# Antibody Fv designs against a DUF4333 protein

The target is a DUF4333 domain-containing protein from Mycobacteroides abscessus.

Target sequence: MRTLPKEQAEMLAKQRIEDATGTKFDSLVCNGPLDAIVGATQRCVLIANGEKAGVTLTTTKIEGDKINFDAEVDDHRLPG

Starting Fv, each chain numbered sequentially: VH: EVQLQQSGPELVKPGASVKVSCKASGYTATFYFMYWVKQNHGESLEWIAYIQNFVDKTFYNQKFQGKATVTLDKSSSTAFMHLNSLTSEDSAVYYCARKTFTSQFWGQGTLVTVSA VL: QAVVTQESALTTSPGETVTLTCRSSTGDVAGKYYANWVQEKPDHLFSGLIGVYSKRFPGVPARFSGSLTGDKAVLTITGAQTEDEAIYFCALEHNNVVVFGGGTKLTVL

Backbone model:
């Protein structure tokens, strides 16, 4: 099954969130890769200054070799 | 649901200072931005500043450098804006707004009137 | 320093589609700016409409949609209603600087 590898998903999702908000964050860590299937999801954690928020990546479109996705950040804090 | 309650109207003399508060109630988001906005004569909007709660950074419109100081008390979920050396040009309605990745809520506004 | 320009006023009718625009003086909006749209109704009632990724905020009617193209941000109201009569502001954000447009007064007759 074709995927966006974990490390690429992490880098691209962090960059997308930073671009969309004009804000820098410390890191984004995913549970695994993102499947190249429209509607597939992956859960990740966005980290800044020791605070953590959940992020959901959702595959939205496949354009040849490019896997397009949304990166949506949870509003509430993750447990410790 | 998030609600933003601002402090009441202020009537002050030229040269005075004022401190406007903005208390958020409802749920707390991990990452949010607290904005302050000036509405001139009920029409145009000017961004004053915002605070990022997650890195304790504040960003100001250059026009308001030295005029406005904004702070955030995370424990009470209350933002503050201090305006100094007031003139008649500072007479306006001032709004706070809280933005997250999925929401944007505005306070009801605080009227500041600077009159001799 | 960027200047953000909006139509000062637009008139439409119930059921019609209306498009509001928001342009940066630097001439490039898509790929540079985070754009958001805010509605002001009478008595200074401000509500966020469109935010990150040009998405509607929860609770905003589906007739509102946002997009970014080349030199502008666009708010579209598909099937305008009389309660949509309001002032609409865009705000463009880049490098921790926020600039509001002058606002568009929408009249629905």
């Amino acid at each position: 099954m074709r995927t966006l590898p974990k490390e690429q998903a992490e880098m691209l999702a962090k960059q997308r969130i930073e671009d969309a908000t004009g804000t820098k964050f410390d890191s984004l860590v995913c549970n695994g890769p993102l499947d190249a299937i429209v509607g597939a999801t992956q859960r990740c954690v966005l980290i800044a200054n020791g605070e953590k928020a959940g992020v959901t990546l959702t595959t939205t479109k496949i354009e040849g070799d490019k896997i397009n996705f949304d990166a949506e950040v949870d509003d509430h804090r993750l447990p410790g | 649901e998030v609600q933003l309650q601002q402090s009441g109207p202020e009537l002050v003399k030229p040269g005075a200072s004022v401190k406007v508060s903005c208390k958020a109630s409802g749920y707390t988001a991990t990452f949010y931005f607290m904005y302050w906005v000036k509405q001139n004569h009920g029409e145009s909007l000017e961004w004053i500043a915002y605070i990022q709660n997650f890195v304790d950074k504040t960003f100001y419109n250059q026009k308001f450098q030295g005029k406005a100081t904004v702070t955030l008390d995370k424990s009470s979920s209350t933002a503050f804006m201090h305006l100094n050396s007031l003139t008649s040009e500072d007479s306006a309605v001032y709004y706070c707004a809280r933005k997250t990745f999925t929401s944007q809520f505005w306070g009801q506004g605080t009227l500041v009137t600077v009159s001799a | 320093q960027a200047v953000v320009t909006q139509e000062s006023a637009l008139t439409t009718s119930p059921g019609e589609t209306v498009t509001l625009t928001c342009r940066s003086s630097t001439g490039d909006v898509a790929g540079k700016y985070y754009a958001n749209w805010v509605q002001e109704k009478p008595d200074h009632l401000f509500s966020g409409l469109i935010g990150v990724y040009s998405k509607r905020f929860p609770g905003v009617p589906a007739r509102f949609s946002g997009s970014l193209t080349g030199d502008k941000a666009v708010l579209t109201i598909t099937g305008a209603q009389t309660e949509d009569e309001a002032i609409y502001f865009c705000a463009l954000e880049h490098n921790n600087v926020v600039v509001f447009g002058g606002g568009t007064k929408l009249t629905v007759l």

All structures and binding effects described here were inferred by computation, not observed in experiments.

## CDR-H1 and the target loop around D75

The first design, heavy A29S/T30S with light Y53F, gave a large predicted loss against the starting Fv. Originally, heavy A29 lay against target D75, heavy T30 hydrogen-bonded to the backbone of target D75, H76 and R77, and light Y53 bonded to the backbone of target A71. The variant could not be placed reliably, so the fate of these contacts was unknown.

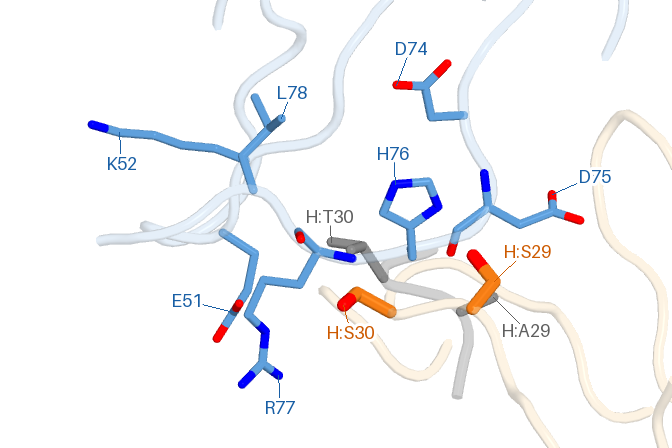
Heavy T30S/A29S overlaid on the earlier pose near target D75, H76 and R77, with old side chains gray, new ones orange and target residues blue. Here and below, any dashes link polar atoms that lie close in one sampled model; the description keeps to bonds found in a majority of the models.

Heavy A29L/T30I/F33M was expected to be a weaker binder. It removed the hydroxyl of heavy T30, added bulk beside the target's polar loop and replaced the ring resting on target T23. Its binding mode was too uncertain to separate these effects.

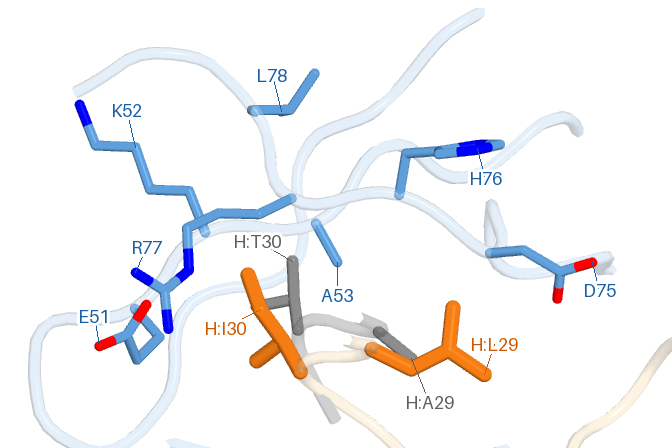
Heavy T30I/A29L near target A53, D75, H76 and R77.

Heavy Y27G/F31G with light Y53F brought a large predicted loss. Heavy Y27 had bonded to target D75, and heavy F31 had covered a mostly hydrophobic patch including target F25, L46, A48 and A53. Glycine can replace neither side chain and loosens a loop, a plausible explanation, although no dependable pose emerged.

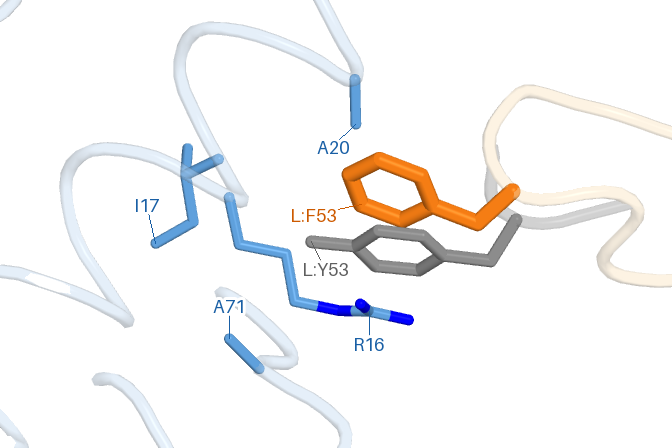
Light Y53F overlaid on the earlier pose beside target R16, A20 and A71.

## CDR-H3 and CDR-H2

Heavy S103H left predicted binding essentially unchanged and was not kept. The serine had only grazed target D75, and the histidine did little more than brush D75 and R77.

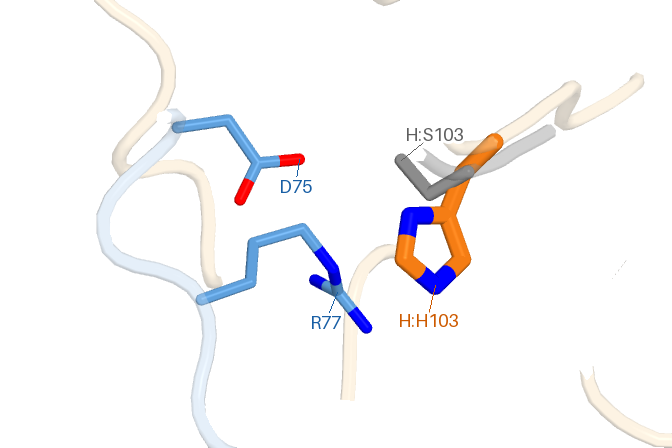
Heavy S103H beside target D75 and R77.

Heavy A29S/V55I/T102R produced a large predicted gain and became the best design so far. Heavy R102, in CDR-H3, exchanged the threonine's hydrogen bond to target D75 for a salt bridge with target E72. In CDR-H2, where valine had hardly reached target N49, heavy I55 packed against target T23 and F25 and bonded to N49 through its backbone. Heavy S29 made only glancing contact, and heavy T30 lost backbone bonds to the target loop. Charge pairing and fuller hydrophobic packing were both likely contributors, but neither was tested alone.

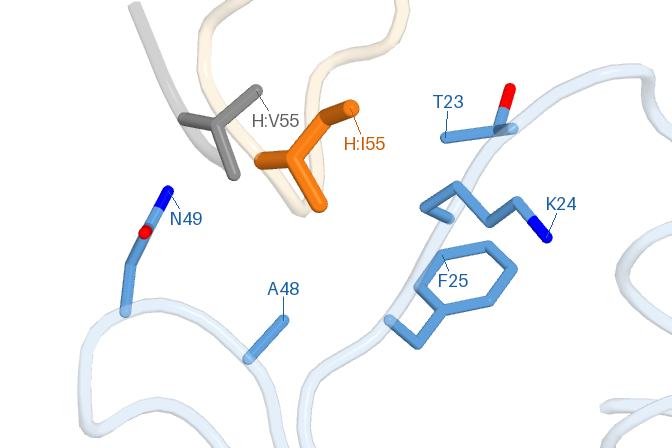
Heavy V55I beside target T23, F25 and N49.

## CDR-H1 and neighbouring loops

For heavy T28D/T30S with light N96H, the result was a large predicted loss. Heavy D28 formed a new salt bridge with target R77, and heavy S30 moved from target H76 toward K52, A53 and R77. Light H96, in CDR-L3, preserved the asparagine's bond to the backbone of target G22. However, heavy F31 lost target V73 while gaining E51, K52 and A53, and heavy F54 lost target L46 and E51. This rearrangement of the rings may have outweighed the salt bridge.

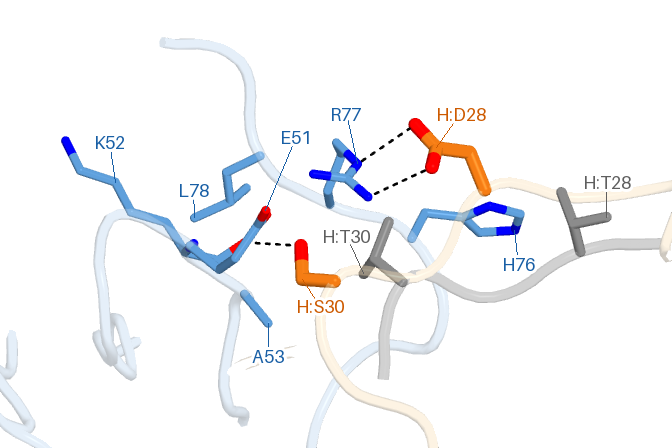
Heavy T30S/T28D near target K52, A53, H76 and R77.

Heavy S29N with light Y53R/N96S was expected to bind more weakly than the best design so far. Heavy N29 gained a bond to the backbone of target D75, and light S96 still bonded to target G22. Light R53, though, only packed against target D70, whereas the tyrosine had also covered A20, A71 and E72 and bonded to the A71 backbone. Arginine beside acidic residues formed no salt bridge here, and the lost ring was a plausible cost.

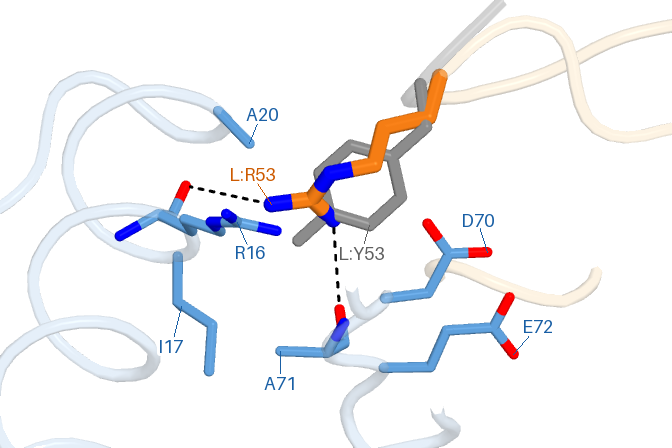
Light Y53R near target A20, D70, A71 and E72.

A large predicted loss followed heavy Y27M/F31Y/F54N. Heavy Y27 had bonded to target H76, heavy F31 had contacted target T21, F25 and V73, and heavy F54 had spread over a surface including target F25, L46 and A48. Polar groups probably suited this nonpolar surface poorly, but the variant had no trustworthy pose to confirm it.

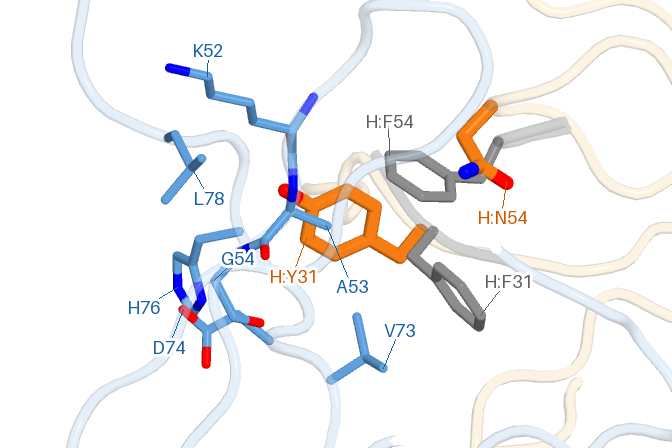
Heavy F54N/F31Y overlaid on the earlier pose near target K52, A53 and V73.

## The light chain at the target helix

Light Y53F alone gave a predicted loss. Without its hydroxyl, this CDR-L2 residue no longer bonded to the backbone of target A71 or touched D70 and E72, and it rested on the helix at target R16 and A20. In this background, the hydroxyl seemed to tether the ring to the target's strand.

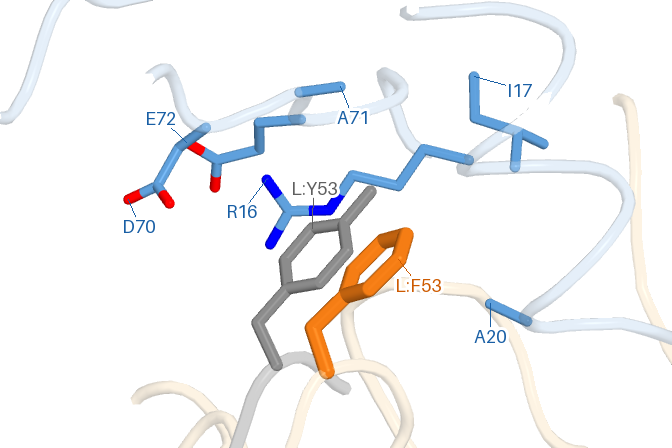
Light Y53F among target R16, A20, D70, A71 and E72.

Light Y34Q was expected to be a stronger binder and was carried forward. In CDR-L1, the glutamine lay against target A20 just as the tyrosine had. Elsewhere, heavy Y27 lost its bond to target H76 and light Y53 its contact with target D70, so the contacts did not explain the gain.

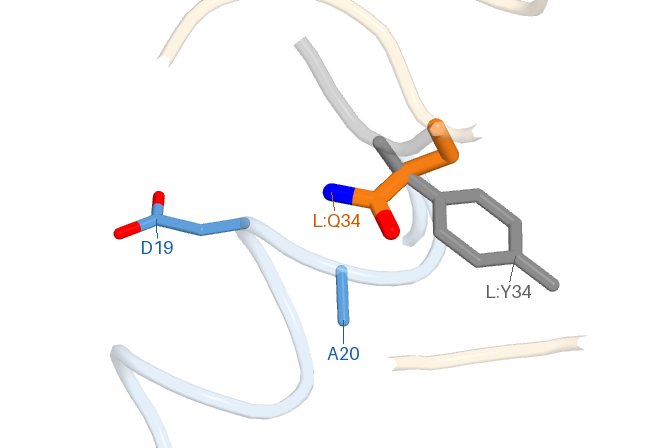
Light Y34Q beside target D19 and A20.

Combining heavy T30S with light Y53F/E93Q led to a predicted loss. Heavy S30 lacked the threonine's bond to the backbone of target K52, and light F53 again let go of target A71. Light Q93 merely skimmed target T21, where the glutamate had made no lasting contact. Either missing hydrogen bond could have contributed.

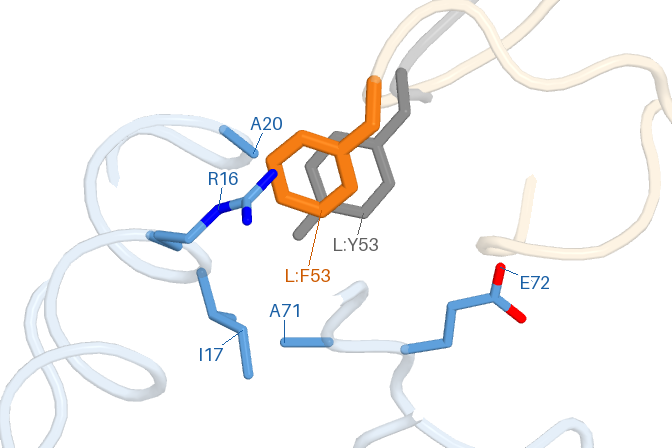
Light Y53F near target R16, A20 and A71.

## The target's G22 loop and acidic patch

Heavy T28D/Q52F with light N96H yielded a predicted gain, making it the best design so far. Heavy D28 hydrogen-bonded to target H76, which the threonine had scarcely touched, and its backbone bonded to target R77. Heavy F52 kept the glutamine's contact with target T23 and extended to F25, adding a ring to the hydrophobic patch. Light H96 now packed against target G22 as well as bonding to it.

Heavy T28D and light N96H had earlier accompanied heavy T30S in a large predicted loss. That cast suspicion on the serine, but heavy Q52F and light Y34Q also distinguished these designs, so no single cause was established.

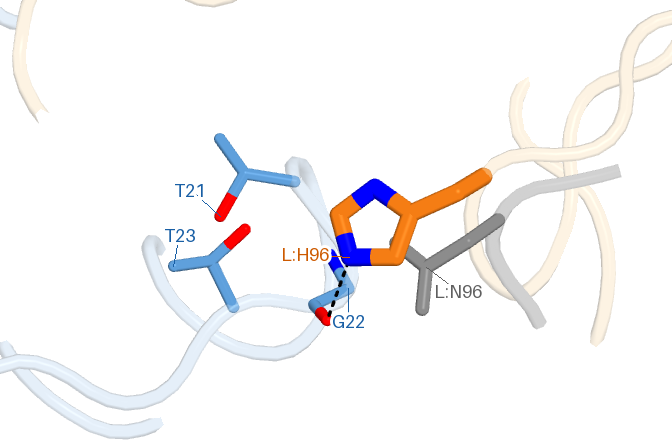
Light N96H beside target T21, G22 and T23.

Light Y53F, tested alone on this new background, made no appreciable predicted difference and was set aside. The ring again lost target D70 and A71 and lay against R16 and A20. Meanwhile, heavy F101 traded target A20 and E72 for I17, and heavy R102 reached target D75. These shifts may have compensated, suggesting that the hydroxyl's value depended on the surrounding interface.

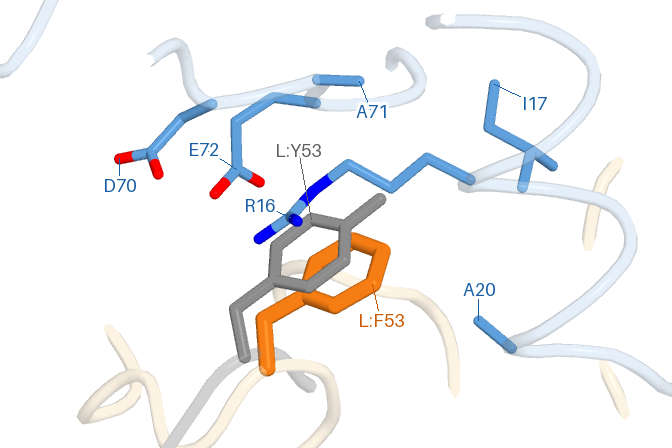
Light Y53F near target R16, A20, D70 and A71.

With heavy T100I, predicted binding stayed level, and the threonine was retained. Isoleucine still packed against target D75 but could not hydrogen-bond to it, and heavy S103 lost its own bond to D75. Heavy R102 gained packing against target E72. The bonds to D75 therefore appeared dispensable in this setting.

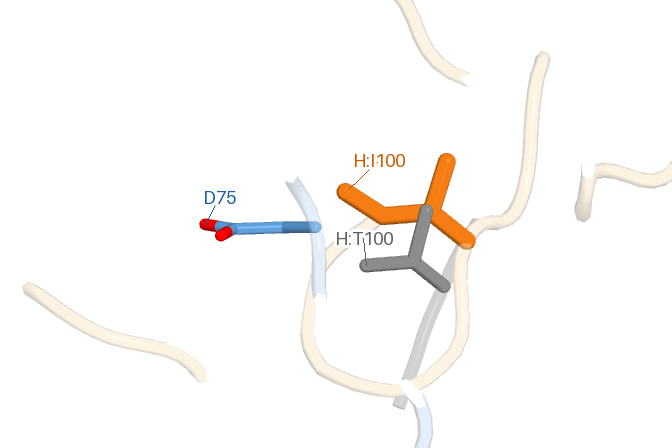
Heavy T100I beside target D75.

Heavy F33L with light K55R/H96G was expected to be a much weaker binder. Heavy L33 largely gave up the ring's packing against target T21, and light G96 lost the histidine's hydrogen bond and packing at target G22. Light R55 paired only with target D70, whereas lysine had bridged D70 and E72. Heavy F31 and F54 also shed hydrophobic contacts. New bonds from heavy T30 to the target backbone apparently could not offset these changes.

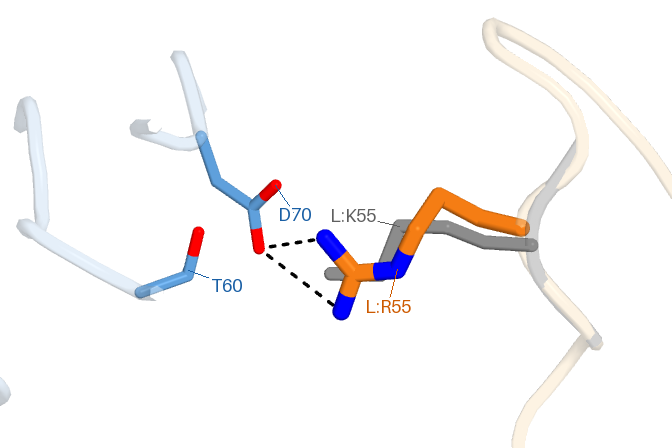
Light K55R near target T60 and D70, with the earlier binder overlaid on the new pose.

## What the target wants from a binder

The best design overall carried heavy T28D/A29S/Q52F/V55I/T102R and light Y34Q/N96H. It showed a large predicted gain over the starting Fv, with a confidently modelled interface.

Final sequence: VH: EVQLQQSGPELVKPGASVKVSCKASGYDSTFYFMYWVKQNHGESLEWIAYIFNFIDKTFYNQKFQGKATVTLDKSSSTAFMHLNSLTSEDSAVYYCARKTFRSQFWGQGTLVTVSA VL: QAVVTQESALTTSPGETVTLTCRSSTGDVAGKYQANWVQEKPDHLFSGLIGVYSKRFPGVPARFSGSLTGDKAVLTITGAQTEDEAIYFCALEHNHVVVFGGGTKLTVL

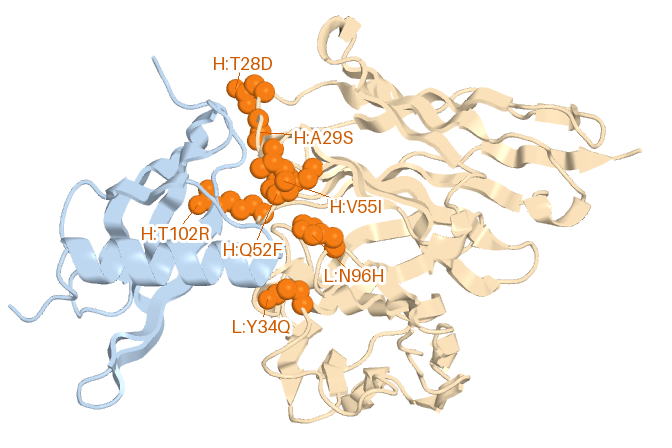
The final complex, with the target pale blue, the binder pale orange and side chains that differ from the start shown as orange spheres.

The predictions favored hydrophobic cover for the target surface around T21, T23, F25, L46, A48 and V73, supplied by phenylalanines at heavy 31, 33, 52, 54 and 101 and isoleucine at heavy 55. They also favored positive charge at the acidic patch, with heavy R102 facing target E72 and light K55 spanning D70 and E72. Much of this support came from combined substitutions, and heavy F101 was never varied.

Around the edges, the preferred residues were hydrogen-bonding ones: heavy D28 at target H76 and R77, light H96 at target G22, and light Y53 at target A71, although phenylalanine matched that tyrosine in the final background. Glutamine was preferred to tyrosine at light 34, while heavy 100 and 103 each tolerated the alternative tried.

The predictions argued against shrinking the heavy-chain phenylalanines or making them polar, and against arginine at light 53 or 55. Every design that replaced heavy T30 was also predicted to be weaker, though each carried other substitutions as well.